Nanobody mutations at the surface of a DUF1849 protein

The nanobody covers a patch of strands and neighbouring loops on a DUF1849 domain-containing protein from Roseobacteraceae. Exposed aliphatic and aromatic side chains lie there among histidines, serines and residues of both charges.

Target sequence: MLKTVLSALFILTAQAAAADYATIKSVRATQKGGLWSFTVTISHEDRGWEHFSDAWRVVDKTGKQIAIRELIHPHVDEQPLTRSLSGIDLPDNMKEVGIQVRDTVGGWNPEIKRVPLK

Starting nanobody: QVQLQESGGGLVQAGGSLRLSCTTSGLTVSTINMSWFRQAPGEEREFVGAIAATGGYTDYADSVKGRFTISRDNAKNTFYLQMNSLKTEDTAVYYCAAIRPGQSMAERYIKYWGQGTQVTVSS

In silico complex, binder last:
Amino acid sequence: MLKTVLSALFILTAQAAAADYATIKSVRATQKGGLWSFTVTISHEDRGWEHFSDAWRVVDKTGKQIAIRELIHPHVDEQPLTRSLSGIDLPDNMKEVGIQVRDTVGGWNPEIKRVPLK
Amino acid sequence: QVQLQESGGGLVQAGGSLRLSCTTSGLTVSTINMSWFRQAPGEEREFVGAIAATGGYTDYADSVKGRFTISRDNAKNTFYLQMNSLKTEDTAVYYCAAIRPGQSMAERYIKYWGQGTQVTVSS
């Protein structure tokens, strides 16, 4: 009985911490003139300069950063937020990339959105 | 050793234009994110606009979009804020601030601030 109560309390605190990551809602990848562009929509409860989504990035299959799009300032009233990054030169044989989003408190969301390159 | 210094402030009539400069030393402007903030008397400091190191992307507060433009000159190690169609509500002390790429952009984590330059817009 006592162990069960402590376990429930422990679970509640862990869930609250995980709820603050910014999330990716959609990604569109397009190619023009041999260069890639990504249009990424994210969602986060931006609270102002104390806690906001401040970047998303393109990563390779190993998780290494290829490119970063900084979101610059809080967007409390503009959520979901859509921004683009262009001019990315990728190897012709690369079949997909990952997209990750960062917030100023939780850091990079460990979930990587895989995006096929057509 | 890192210093940011604003200049170009002054008195201007509504509808007029000013260009602010932020000269940097100890930092290379092509490698940093730079933001302009402003503070009117009795108010909290508010974000005006910024330019990202990577790609030179800009973003602006809604109150200044279409009127203000941020740029940089790598040769002069200087950032600019071009302010057009000025309104009396643009009256404030304007500050530049710098953050290295990849670091948190939260205001309390902004490590480098200028001293500010006064902009006064008269009707």

Structures and outcomes alike are computed, so prediction rather than an assay decides each comparison. Each candidate is made from and compared with the parent sequence, meaning the best design so far. Numbering is sequential along each chain, and residues belong to the nanobody unless assigned to the target.

(1) Tyr57Ile replaces a CDR2 tyrosine that rests against target Arg69 and Leu85 and hydrogen-bonds to the backbone of target Ser86. In the prediction, the mutant looks like a step backward. No reliable binding arrangement emerges, plausibly because isoleucine supplies neither the flat ring nor the hydroxyl.

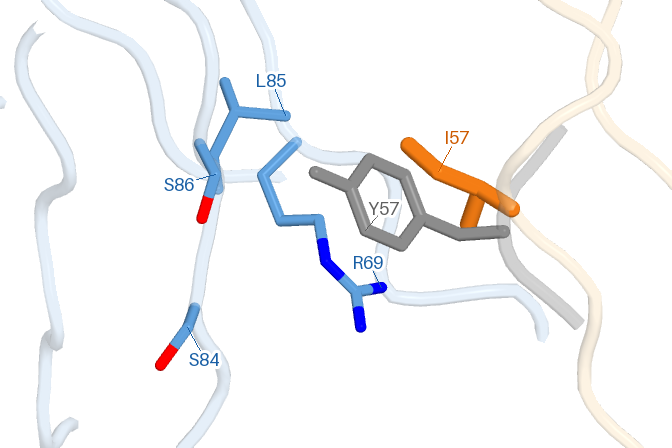
Tyr57Ile, with the old side chain in gray, the new one in orange, and target Arg69, Ser84, Leu85 and Ser86 in blue. Each close-up shows one of several predicted models, with close polar atoms joined by dashes; the description keeps to bonds found in a majority of the models.

(2) Ser104Ala removes a CDR3 hydroxyl from a residue that only grazes target Asp54 and Thr104. The computed binding call is a loss. The nanobody's placement becomes uncertain, which such light contacts do not readily explain.

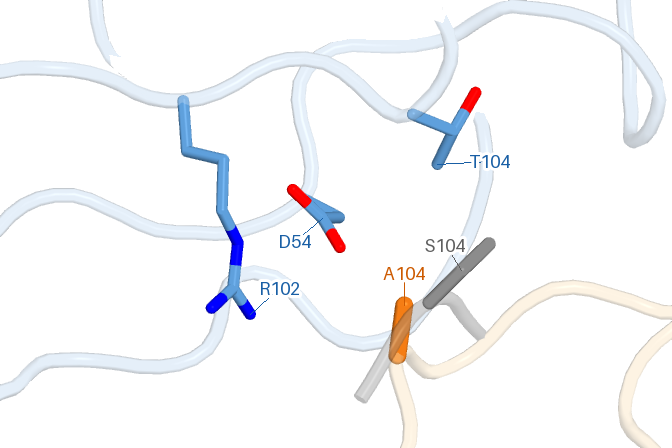
Ser104Ala beside target Asp54, Arg102 and Thr104.

(3) Asp59Ser alters a CDR2 residue that hydrogen-bonds to target His73 and His75 and forms a salt bridge with target Arg83. The predicted consequence is weakened binding. The complex cannot be modelled with confidence, perhaps because the short, neutral serine cannot pair with the arginine's charge.

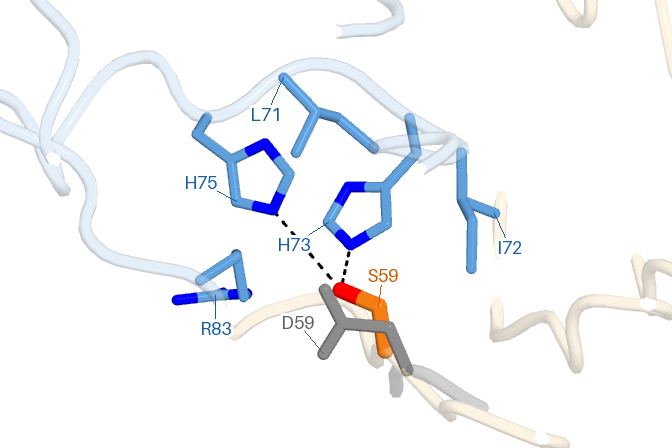
Asp59Ser beside target His73, His75 and Arg83.

(4) Thr54Ile in CDR2 accompanies Gly102Tyr and Glu107Trp in CDR3. Beforehand, Thr54 brushes target Ile68, Glu107 brushes target Trp49, and the Gly102 backbone hydrogen-bonds to target Arg102. As modelled, this candidate looks like an improvement, and it becomes the parent sequence. The nanobody shifts: Ile54 lies against target Ile68 and bonds through its backbone to target Glu70, Trp107 meets target Thr104, and Tyr102 has no stable partner. Added nonpolar contact may outweigh a lost hydrogen bond from Asn33 to target Glu70, but no single mutation can be credited.

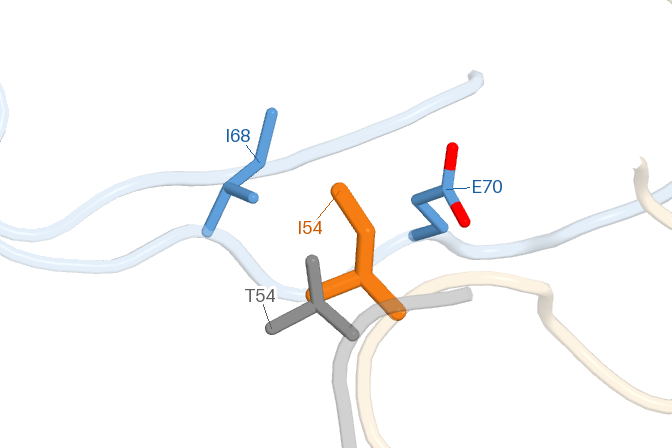
Thr54Ile beside target Ile68 and Glu70.

(5) Ala53Ser in CDR2 is combined with Ile99Leu and Tyr109Asn in CDR3. Ala53 skims target Glu70, Ile99 leans on target Trp49, and Tyr109 covers target Phe52, Asp54 and Thr104, hydrogen-bonding to the aspartate. The call on predicted binding is a loss. The nanobody moves, Ser53 remains marginal, and neither Leu99 nor Asn109 holds a contact. Those two losses are a likely cause, though their shares cannot be separated.

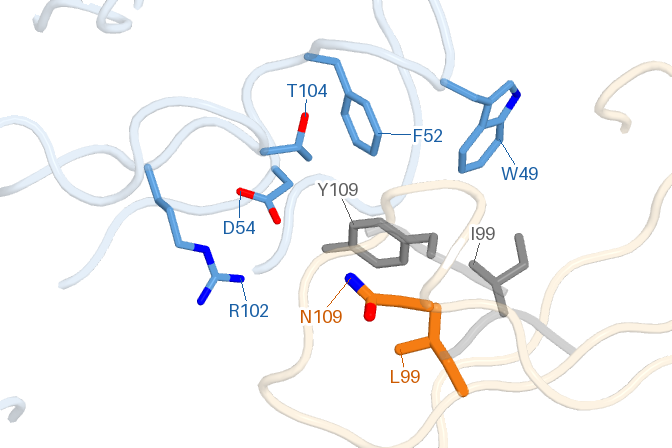
Tyr109Asn and Ile99Leu beside target Trp49, Phe52, Asp54 and Thr104.

(6) Ala52Leu enlarges a CDR2 side chain that touches target Ile72. The expected consequence is strengthened binding, and the mutation is carried forward. Leucine reaches both Glu70 and Ile72 of the target, probably filling space that a methyl group leaves open. An accompanying shift restores the Asn33 bond to target Glu70 and brings framework Phe47 onto target Trp49 and Ile72, at the cost of some packing by Asn33, Ala50 and Ile54.

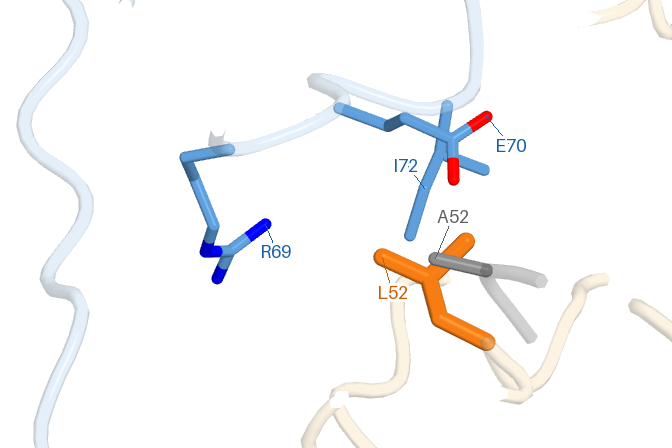
Ala52Leu beside target Arg69, Glu70 and Ile72.

(7) Tyr57Gly deletes the side chain that now spans target Arg69, Ser84 and Leu85 and bonds to the backbone of target Ser86. The modelled mutant looks like a large step backward. It finds no dependable position, presumably because glycine gives up both packing and hydrogen bonding while making CDR2 more flexible.

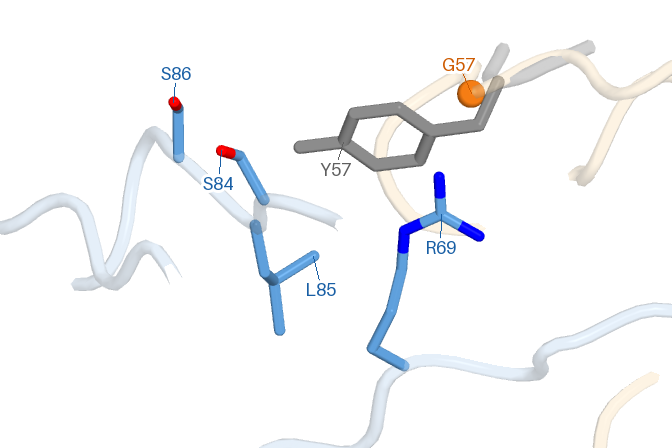
Tyr57Gly beside target Arg69, Ser84, Leu85 and Ser86.

(8) Ala106Pro changes a CDR3 residue lying against target Trp49. The computed call against the target is a loss. In the rearranged complex, Pro106 only skirts target Asp54 and Arg102, and Tyr102 loses its packing with target Ile68 and its backbone bond to target Glu70. Proline's restricted backbone may force the loop into a less suitable shape.

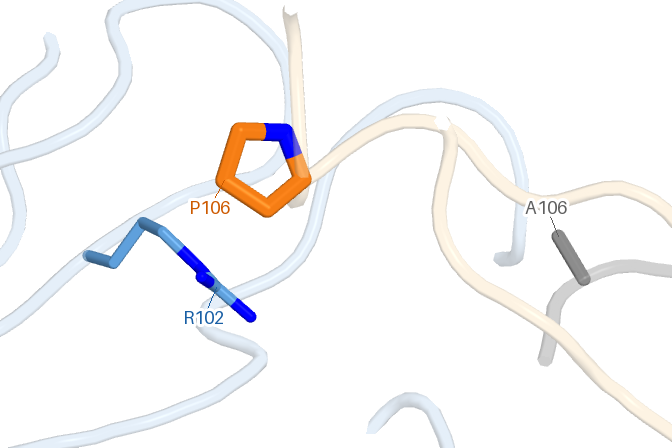
Ala106Pro near target Arg102, with the old binder laid onto the new pose.

(9) Tyr102His shrinks a CDR3 ring that, in the current parent sequence, contacts target Ile68 and Glu70, with a backbone hydrogen bond to the latter. Weakened binding is the predicted consequence. Histidine keeps that bond and the contact with target Ile68, but no longer packs against the glutamate. In this loop arrangement, the smaller, more polar ring may cover the surface less well.

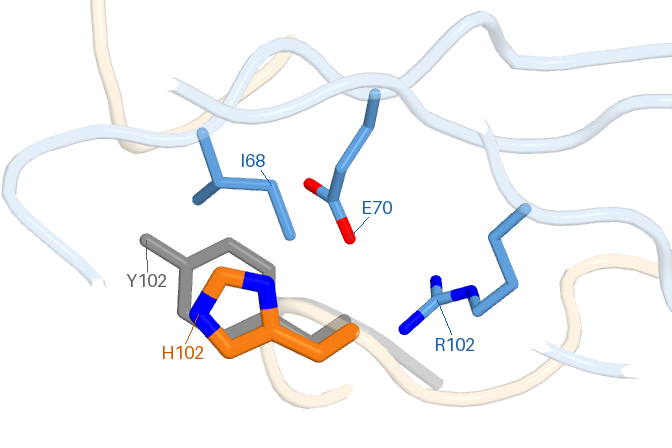
Tyr102His beside target Ile68, Glu70 and Arg102.

(10) Ile99Asn, Tyr102Gly and Ile110Phe all fall in CDR3. Neither isoleucine has a persistent target contact, whereas Tyr102 sits on target Ile68 and Glu70. The triple mutant looks like an improvement in the prediction and becomes the parent sequence. The Gly102 backbone hydrogen-bonds to target Glu70 and Arg102, while Asn99 and Phe110 lack steady partners. New bonds also link Ser104 to target Asp54 and Tyr57 to the backbone of target Ser84. The loop may settle better as a whole, but the three contributions remain unresolved.

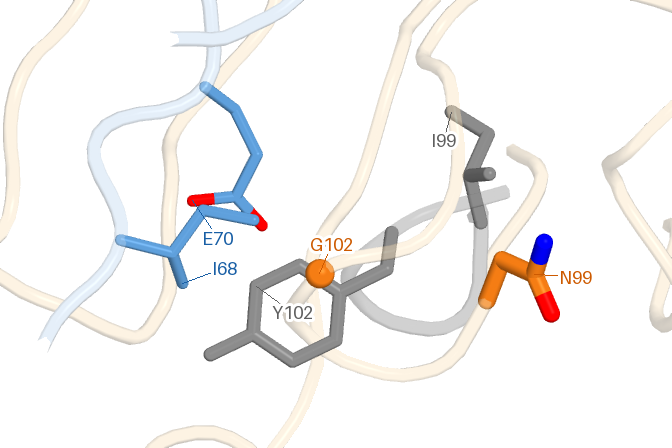
Tyr102Gly and Ile99Asn near target Ile68 and Glu70.

(11) Tyr57His exchanges the CDR2 ring that contacts target Arg69 and Leu85 and bonds to the target backbone at Ser84 and Ser86. The modelled binding call is a loss. Histidine retains only the contact with target Arg69, suggesting that an aromatic ring is insufficient without tyrosine's reach and hydroxyl.

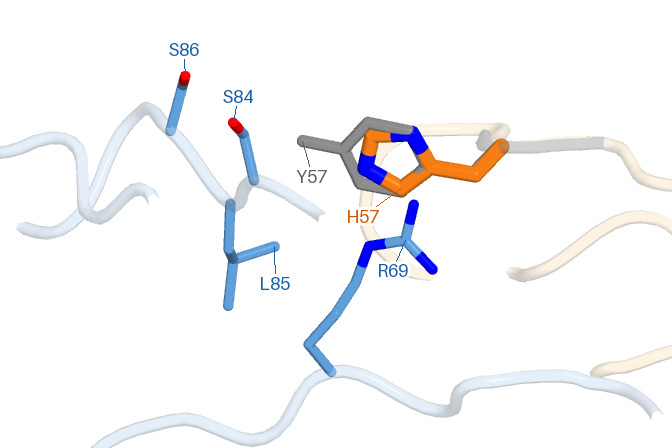
Tyr57His beside target Arg69, Ser84, Leu85 and Ser86.

(12) Leu52Ala restores the starting residue where leucine lies across target Glu70 and Ile72. The computed consequence is weaker binding. Alanine makes no lasting contact, and Ala50 also loses touch with target Ile72. Together with candidate 6, this suggests that leucine's extra nonpolar bulk is useful here.

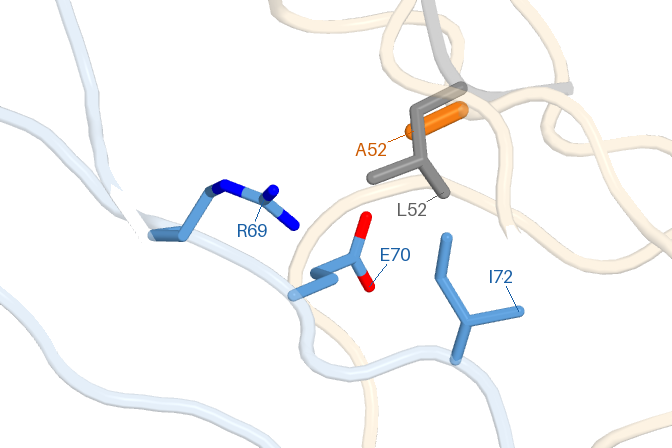
Leu52Ala beside target Arg69, Glu70 and Ile72.

(13) Ile54Asp puts a charge at a CDR2 position in light contact with target Ile68, Glu70 and Leu85. As predicted, the mutant looks like a step backward. Aspartate still grazes the two aliphatic residues, which offer a carboxylate no polar partner, and it may also be repelled by target Glu70.

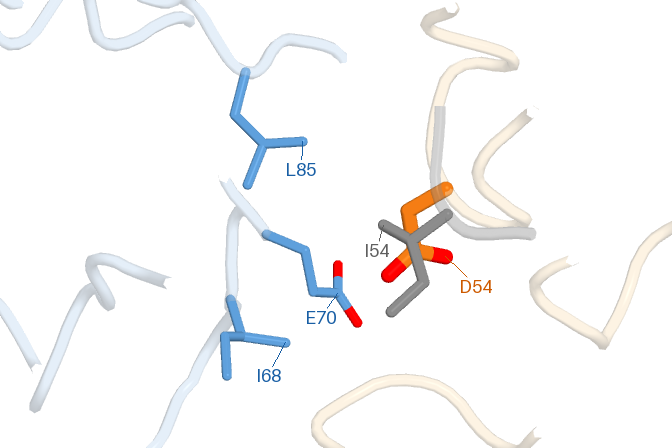
Ile54Asp beside target Ile68, Glu70 and Leu85.

(14) Asp59Gln replaces the aspartate that lies against target Ile72 and His73, hydrogen-bonds to that histidine and pairs with target Arg83. The call on predicted binding is a large loss. No trustworthy complex results. Glutamine can hydrogen-bond, but it is longer and uncharged, so it probably cannot sustain this network.

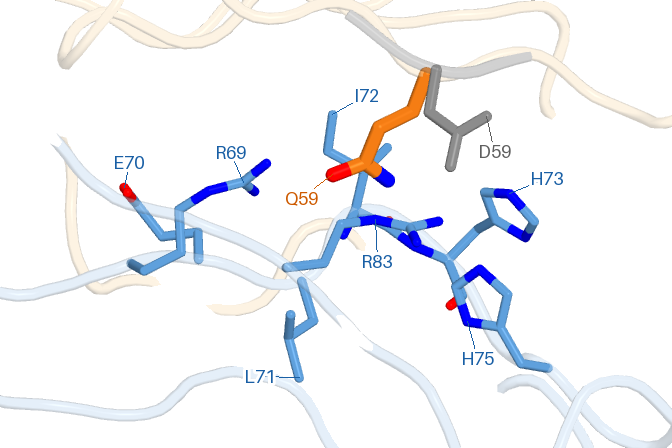
Asp59Gln laid onto the earlier design's pose, beside target Ile72, His73, His75 and Arg83.

(15) Asp59Thr substitutes a short, branched side chain for the same partner of target Ile72, His73 and Arg83. The expected consequence is greatly weakened binding. Placement is again uncertain. Three neutral polar replacements have now fared worse, which points to the negative charge as the likely requirement.

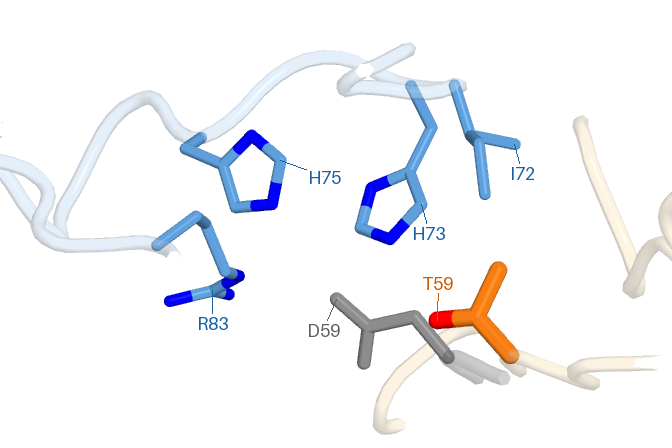
Asp59Thr beside target Ile72, His73, His75 and Arg83.

(16) Tyr109Arg changes a CDR3 residue that by now has no consistent target contact. The modelled mutant looks like an improvement and becomes the parent sequence. Arginine itself only brushes target Thr104. Elsewhere, framework Phe37 meets target Trp49, Met105 meets target Phe52, and the Gln103 backbone bonds to target Arg102, while Ser104 and Ala106 each lose a contact. The benefit therefore seems indirect.

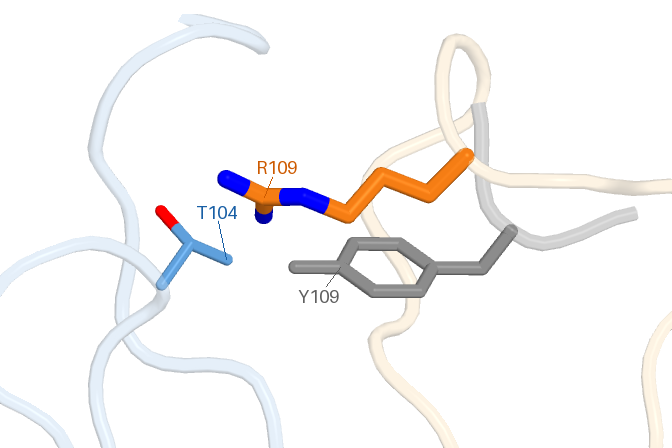
Tyr109Arg beside target Thr104.

(17) Leu52Tyr in CDR2 comes with Arg100Tyr and Arg109Leu in CDR3. Leu52 rests on target Glu70 and Ile72, and the arginines lightly touch target Glu70 and Thr104, respectively. The computed binding call is a large loss. Tyr52 keeps leucine's contacts and adds a bond to the backbone of target Ile72, but Tyr100 and Leu109 are disengaged, and Asp59, Gln103 and Met105 each lose a contact. Removing two positive charges near acidic target residues may contribute, although no mutation is isolated.

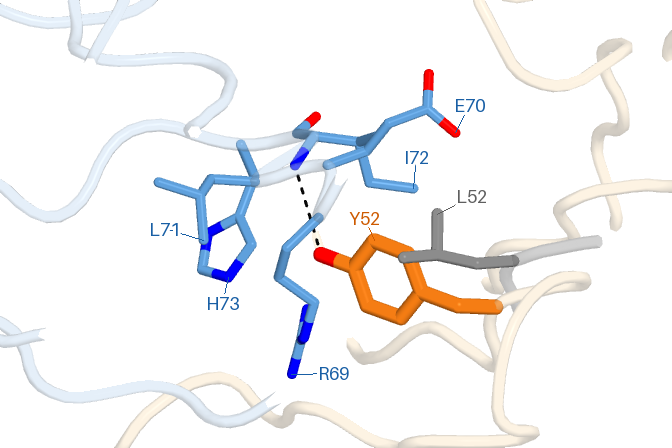
Leu52Tyr beside target Arg69, Glu70, Ile72 and His73.

(18) Leu52Ala, Tyr57Asn and Thr58Arg all alter CDR2. Leu52 contacts target Glu70 and Ile72, Tyr57 engages target Arg69 and Ser84 through Ser86, and Thr58 just reaches target Ile72. In the prediction, this candidate looks like a large step backward. It has no reliable placement, consistent with the earlier costs of shrinking residues 52 and 57. The effect of Arg58 alone is unknown.

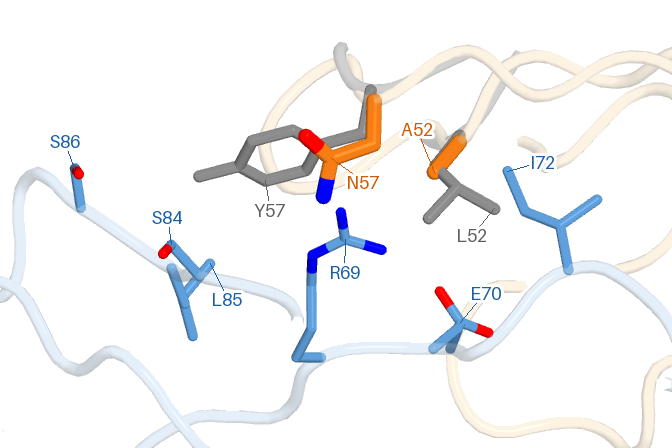
Tyr57Asn and Leu52Ala laid onto the earlier design's pose, beside target Arg69, Glu70, Ile72 and Ser84 through Ser86.

The best design overall is candidate 16, which is predicted to bind far better than the starting nanobody and has a confidently modelled interface. It carries Ala52Leu, Thr54Ile, Ile99Asn, Glu107Trp, Tyr109Arg and Ile110Phe, with position 102 back at glycine.

Final nanobody: QVQLQESGGGLVQAGGSLRLSCTTSGLTVSTINMSWFRQAPGEEREFVGAILAIGGYTDYADSVKGRFTISRDNAKNTFYLQMNSLKTEDTAVYYCAANRPGQSMAWRRFKYWGQGTQVTVSS

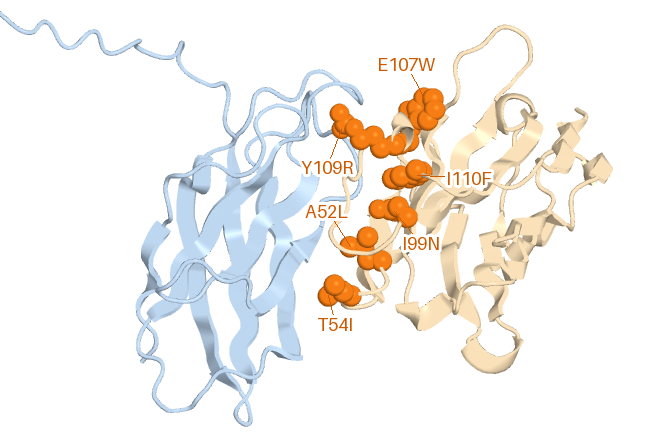
The whole final complex, with the target in pale blue, the binder in pale orange and the side chains that differ from the start as orange spheres.

Against this target, the predictions favor an interface anchored by CDR2. Tyr57 supplies a ring for target Arg69 and Leu85 and hydrogen bonds to the nearby backbone. Asp59 supplies a short, negatively charged partner for target His73 and Arg83. Leucine outperforms alanine at position 52, over target Glu70 and Ile72, and isoleucine outperforms aspartate at position 54.

Around this core, the favored model sets Phe37, Phe47 and Trp107 against target Trp49, Met105 against target Phe52 and Ile72, and Arg108 opposite target Glu50, although none of these is tested alone. CDR3 also bonds to target Glu70 and Arg102 through its backbone, and arginine is preferred to tyrosine at position 109. The predictions argue against smaller residues at 57, neutral residues at 59, an acid at 54, alanine at 52 or 104, and proline at 106.